Comparing minibinder variants against a bacterial cupin

The target was a quercetin dioxygenase-like cupin family protein from bacteria.

Target sequence: MPVVHGSTAPVFDLPNATFTGLASPSRGAKETCVWRTHVKPGAEPDEHSFDREEVVLAISGRAVALLDGVRHEIAAGDAVVIPAGTSFGLGNPYDEPFEAVAVLPVGATARMADGTTLVPAPAR

Starting binder sequence: SNKESLEAAAKLIESMIRLVKKNRFSFNQLFWMFYSVADSLSDEDAKRLEELLTELNEKKDEKSKQKLIAELKKVLAKVKARIN

Structure prediction before any mutation:
Amino acid sequence: MPVVHGSTAPVFDLPNATFTGLASPSRGAKETCVWRTHVKPGAEPDEHSFDREEVVLAISGRAVALLDGVRHEIAAGDAVVIPAGTSFGLGNPYDEPFEAVAVLPVGATARMADGTTLVPAPAR
Amino acid sequence: SNKESLEAAAKLIESMIRLVKKNRFSFNQLFWMFYSVADSLSDEDAKRLEELLTELNEKKDEKSKQKLIAELKKVLAKVKARIN
């Protein structure tokens, strides 16, 4: 199976975060998606849910995870297990960037706060 | 199928228009929706939409909002024409 090199992986820039697509169907994965997430200082949580379980592994910095509205502080080395259907938002009220790796099954579908559904670009 | 992808893109563009008109969006969500349709658009259209989204995110004014809505409508018509 091919190696996805992080240095040339596609980058999706959002106002408060940058996502780097690593493992996905378009990049050779059949079962598991993986992407990196960079969350800028001051980013507010943006709530959404997936129809499948998500795991977020914190690599550096600190962040706040909202799980069904409940606030959890997370730091480098921590993992967040987000059950299917759980409302989740990741924010960074601190002064330094937060870096994490997100892991989802292939085909996981996001539901936005307004009810819109989509498969995120780094997972396609 | 290409038709199924275009139909999904059209529906998502319609949702973007509705959300922007009603001011019921976050910019992160709009950019995610944009990235989800970008593969169904010409490079030119995708670049233009990204520029207008960025402009609205920076300026946050009615003029930028109307420019984005107008462009989304133009792109929607192009996508729908390709379905038929």

All structures and binding outcomes here were computed, and none was measured in an experiment.

1. The first mutant, Y35A, replaced a tyrosine on the binder's second helix that lay against target Phe12 and Leu14 and hydrogen-bonded to the backbone of Asp13. It was predicted to bind less strongly than the starting design, which remained the incumbent, or best so far. Alanine only grazed target Ala121 and Arg124, and binder Ser36 lost its hydrogen bond to the backbone of target Val119. A methyl group probably could not replace the ring's broad contact.

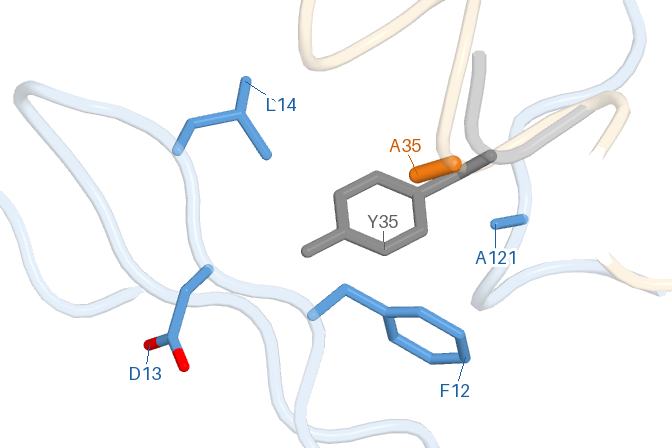
Y35A near target Phe12, Asp13 and Leu14, with the old side chain gray, the new one orange and target residues blue. Each close-up shows one of several predicted models, with close polar atoms joined by dashes; the text goes by what most predictions agree on, which may be fewer bonds.

2. N28K changed a second-helix asparagine that rested on target Leu14. According to the prediction, this mutant bound worse than the incumbent. Lysine touched target Leu14 and Asp46 but formed no salt bridge, so its long, flexible side chain may have been confined with little in return.

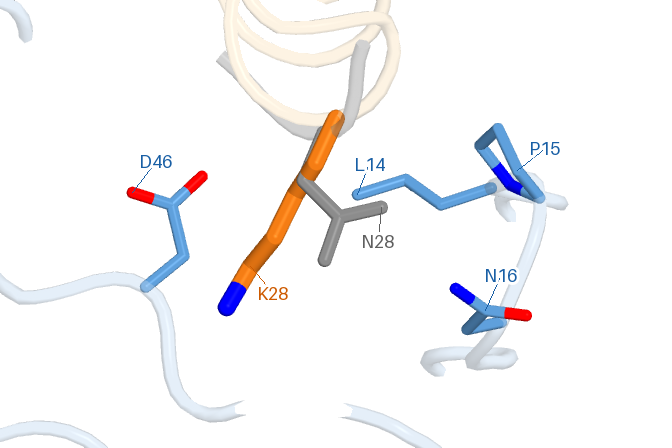
N28K beside target Leu14, Asn16 and Asp46.

3. L19R placed arginine on the first helix, where leucine had leaned on target Asp114. With this substitution, the complex was expected to form about as readily, and the incumbent stayed. Arginine made a salt bridge with that aspartate, but the cost of drawing both charges away from water may have offset the attraction.

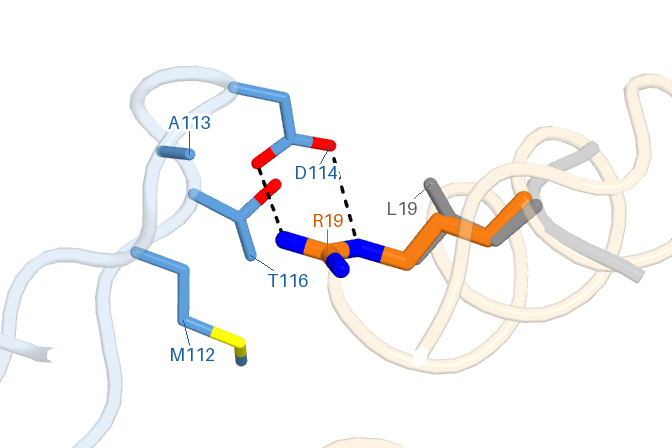
L19R with target Met112, Asp114 and Thr116.

4. L12I altered a first-helix leucine that only brushed target Thr116 and Thr117. In simulations of the complex, the mutant was predicted to bind more favorably, and it became the incumbent. Isoleucine settled against target Leu118, suggesting that its different branching suited this hydrophobic spot. Elsewhere, binder Asn28 gained a hydrogen bond to target Asp46, while binder Gln29 lost its packing against target Met112 and binder Ser36 its bond to target Val119.

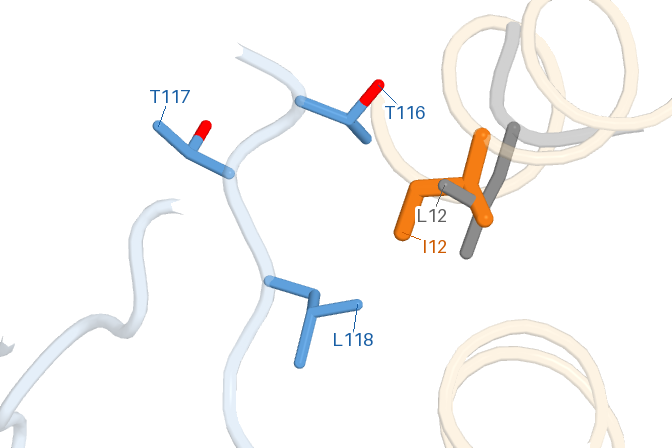
L12I next to target Thr116, Thr117 and Leu118.

5. N28D, Y35I and D39F came together on the second helix. Binder Asn28 had hydrogen-bonded to the target's Asn16 backbone and Asp46, binder Tyr35 had covered target Phe12 and Leu14, and binder Asp39 had formed a salt bridge with target Arg124. Predicted binding was weaker than the incumbent's. The new aspartate added a bond to target Asn16 but sat near the like-charged Asp46, while isoleucine and phenylalanine both touched target Phe12 and Ala121. Losing the salt bridge and the tyrosine's hydrogen bond may have outweighed that packing, though no single substitution could be blamed.

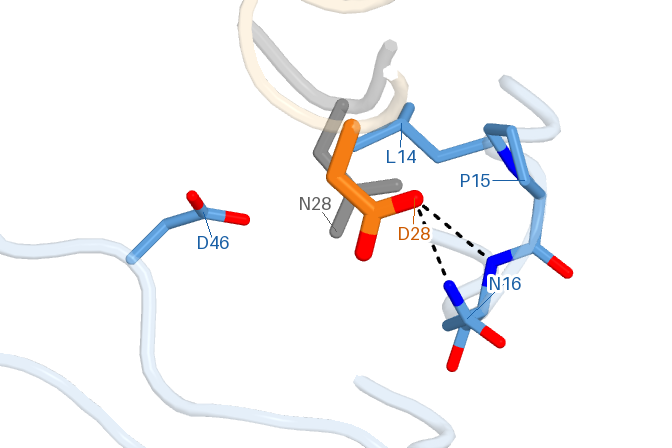
N28D among target Leu14, Asn16 and Asp46.

6. S15Y, R18Y and L19S changed the first helix. Binder Ser15 had hydrogen-bonded to target Thr116, binder Leu19 had rested on target Asp114, and binder Arg18 had skimmed both. The prediction had this mutant binding far worse than the incumbent. Binder Tyr15 bonded to target Asp114 instead, the other new residues found no lasting partner, and binder Ile12 came off target Leu118. Together, the changes may have unseated the helix.

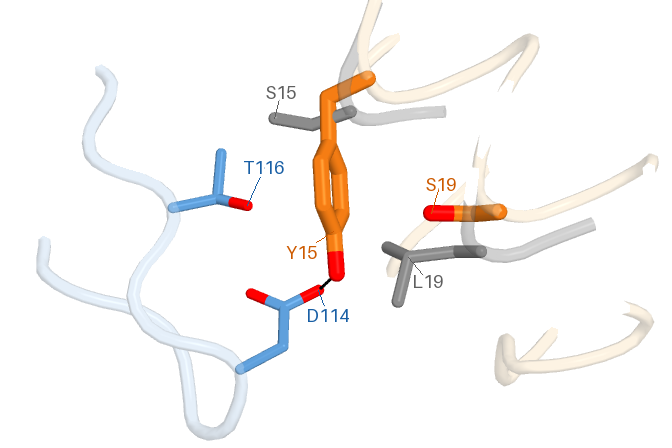
S15Y and L19S opposite target Asp114 and Thr116.

7. F31A removed a second-helix ring that lay on target Pro15. After this substitution, the complex was expected to form less readily than the incumbent's. Alanine touched target Leu14 but not Pro15. Aromatic rings stack well on proline, and that pairing was probably missed.

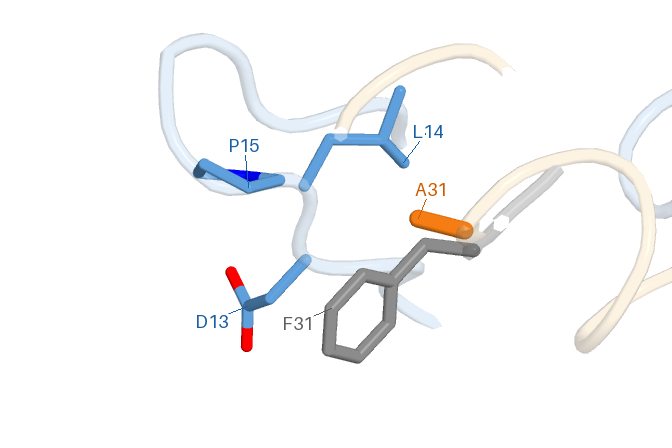
F31A alongside target Leu14 and Pro15.

8. L19R, S26N and F31N replaced the leucine beside target Asp114, a loop serine hydrogen-bonded to target Asp46, and the ring on target Pro15. In simulations, this mutant's computed binding was far less favorable than the incumbent's. Arginine again made its salt bridge, binder Asn26 kept the serine's bond, and binder Asn31 met target Leu14 and Pro15. A polar amide on that nonpolar patch was a plausible cause, although F31N was not tested alone.

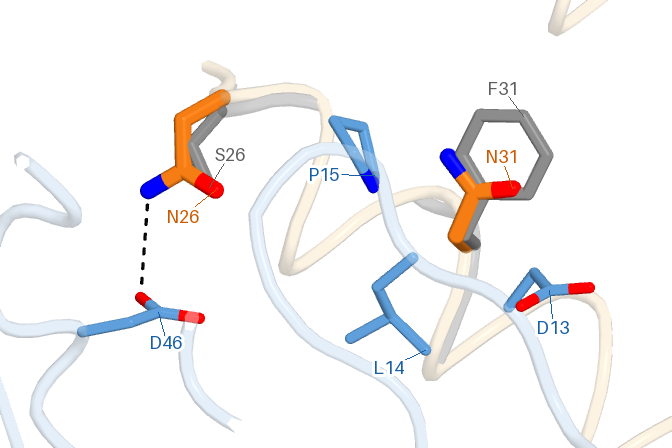
F31N and S26N with target Leu14, Pro15 and Asp46.

9. S15Y alone replaced the serine that nestled against target Thr116 and hydrogen-bonded to it. The mutant was predicted to bind far less strongly than the incumbent. No reliable bound arrangement emerged, so contacts could not explain the result. The ring may simply have been too large for the space.

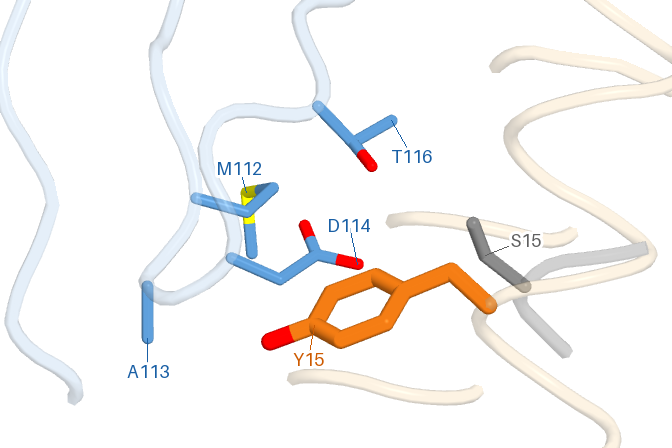
S15Y near target Met112, Asp114 and Thr116.

10. M33Y exchanged a second-helix methionine that touched target Thr116 and Leu118. According to the prediction, the mutant bound better than the incumbent, so M33Y was carried forward with L12I. Tyrosine kept both contacts, reached target Met112 and Asp114, and hydrogen-bonded to the latter, while binder Gln29 lost its own bond there. A ring tipped with a hydroxyl probably suited this mix of nonpolar and acidic surface.

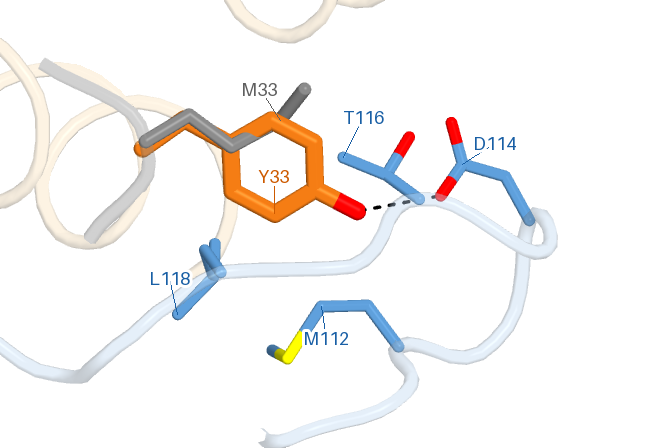
M33Y facing target Met112, Asp114, Thr116 and Leu118.

11. N28D, W32I and S36A all fell on the second helix. The asparagine had bonded to target Asn16 and Asp46, the tryptophan had spread across target Leu14, Phe19, Met112, Pro120 and Pro122, and the serine had touched target Leu118. With these substitutions, the complex was expected to form more readily, and all three joined the incumbent. Binder Asp28 traded the bond to target Asp46, now a like charge, for another to target Asn16. Binder Ile32 bridged target Leu14 and Leu118, and binder Ala36 kept the serine's packing and backbone bond to target Arg124. Smaller side chains may have seated the helix better, but the credit could not be divided.

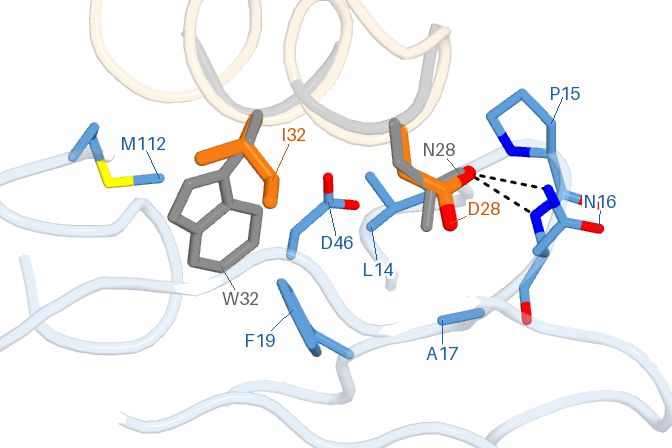
N28D and W32I amid target Leu14, Asn16, Phe19, Asp46 and Met112.

12. D28L, Q29A and F31L replaced the aspartate bonded to target Asn16, a glutamine in faint contact with target Asp46 and Asp114, and the ring on target Leu14 and Pro15. Modelled binding was far less favorable than the incumbent's. The binder could not be placed with confidence, leaving no contacts to interpret. Giving up hydrogen bonds and an aromatic ring together may have been too costly.

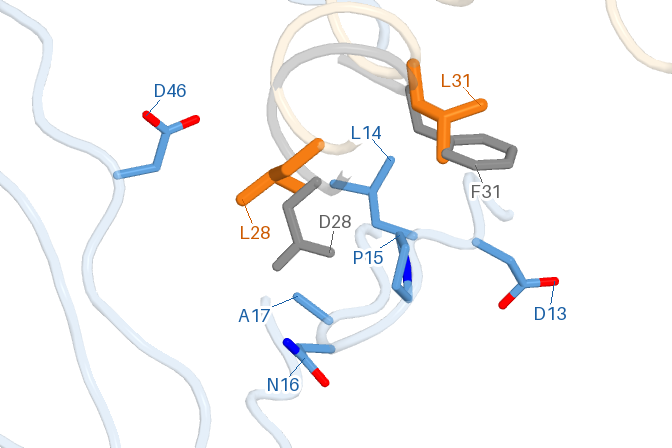
D28L and F31L by target Leu14, Pro15, Asn16 and Asp46.

13. S26N, Y35N and A36W changed the serine bonded to target Asp46, the tyrosine lying along target Phe12 to Leu14, and the alanine against target Leu118. This mutant was predicted to bind less strongly than the incumbent. Binder Asn26 scarcely reached target Asp46, and binder Asn35 kept the bond to target Asp13 but lost Leu14. Tryptophan bonded to the backbone of target Val119, while binder Ile32 left target Leu118. The combined losses probably outweighed the new bond.

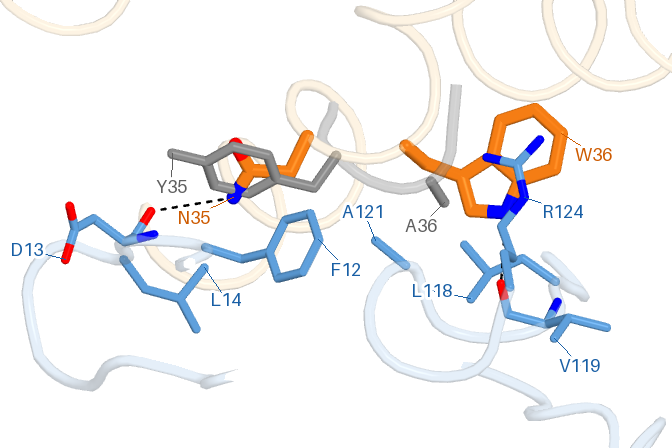
A36W and Y35N with target Phe12, Asp13, Leu118, Val119 and Arg124.

14. D28F replaced the aspartate that hydrogen-bonded to target Asn16 and sat close to target Asp46. The prediction showed worse binding than the incumbent's. Phenylalanine removed the like-charge pairing and lay against target Leu14 and Asp46, but gave up the bonds to Asn16. Those bonds were apparently worth more than the relief from repulsion.

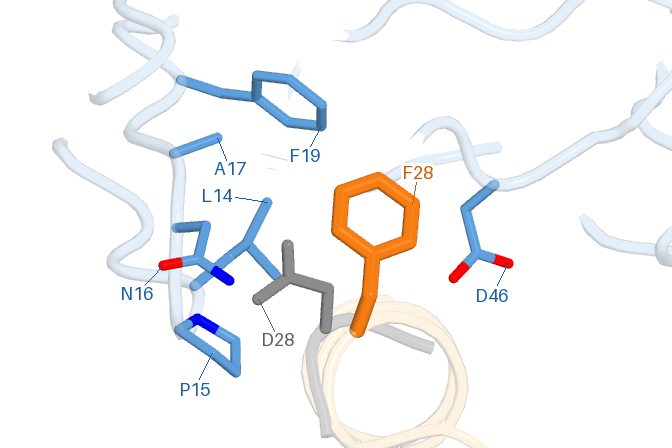
D28F beside target Leu14, Asn16, Phe19 and Asp46.

15. S15R, L19Y and N57W altered the serine bonded to target Thr116, the leucine on target Asp114, and a third-helix asparagine at the fringe of target Pro15. With these changes, the complex was expected to form far less readily than the incumbent's. Yet arginine kept the serine's bond and made a salt bridge with target Asp114, tyrosine bonded to the same aspartate, and tryptophan rested on target Pro15. Meanwhile, binder Ser26 lost its bond to target Asp46 and binder Ile32 lost target Leu118, suggesting that the added bulk shifted the binder.

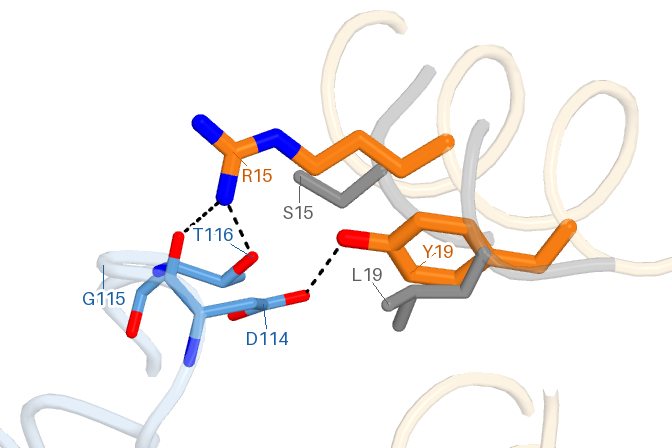
S15R and L19Y across from target Asp114 and Thr116.

16. A36M lengthened the alanine that touched target Leu118 and bonded through its backbone to target Arg124. In simulations, the mutant was predicted to bind far less favorably than the incumbent. Methionine kept those contacts and added target Val119, Pro120 and Ala121, but binder Ile12 and Ile32 both parted from target Leu118. It probably made its own contacts at the expense of more useful ones.

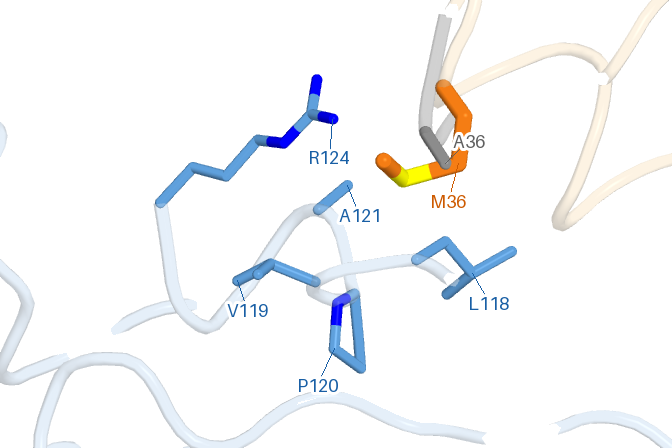
A36M along target Leu118, Val119, Pro120, Ala121 and Arg124.

17. T54S trimmed a third-helix threonine that had no persistent contact with the target. The mutant was predicted to bind about as strongly, and the incumbent was kept. Serine found no partner either, so the missing methyl group probably mattered little to the interface.

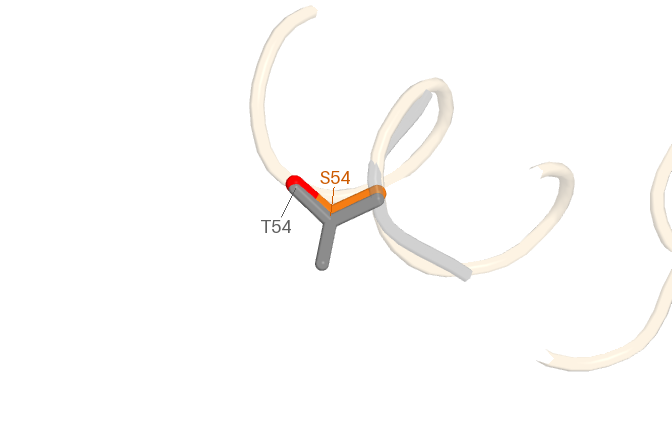
T54S, with no target residue near enough to be drawn.

The best design overall was mutant 11, carrying L12I, N28D, W32I, M33Y and S36A. Its interface was modelled with confidence, and its predicted binding was far better than the starting design's.

Final binder sequence: SNKESLEAAAKIIESMIRLVKKNRFSFDQLFIYFYAVADSLSDEDAKRLEELLTELNEKKDEKSKQKLIAELKKVLAKVKARIN

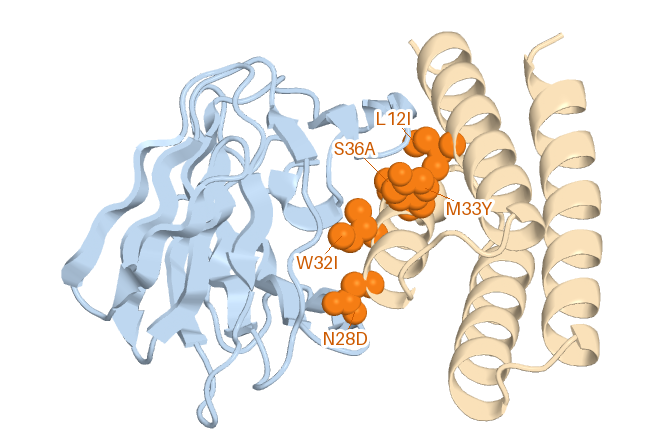
The final complex, with the target pale blue, the binder pale orange and side chains that differ from the start as orange spheres.

The predictions favored a binder whose second helix spanned two stretches of the target, one around Leu14 and one around Leu118. On the first, they favored aromatic rings: binder Phe31 on target Leu14 and Pro15, and binder Tyr35 along target Phe12 to Leu14. Around target Leu118, the best design placed compact hydrophobic side chains, binder Ile12, Ile32 and Ala36, although the latter two entered only as part of a group. Binder Tyr33 completed that cluster and hydrogen-bonded to target Asp114.

At the polar sites, the predictions favored short hydrogen-bonding side chains: binder Ser15 for target Thr116, binder Ser26 for target Asp46, and aspartate or asparagine at binder position 28 for target Asn16. Binder Arg18 and Asp39 formed salt bridges with target Asp114 and Arg124, respectively, though neither was varied alone.

The changes to avoid were removing the rings at binder positions 31 and 35 and putting large side chains at 15, 28 or 36. Extra contacts were no guarantee of better predicted binding, especially when the binder's isoleucines lost their hold on target Leu118.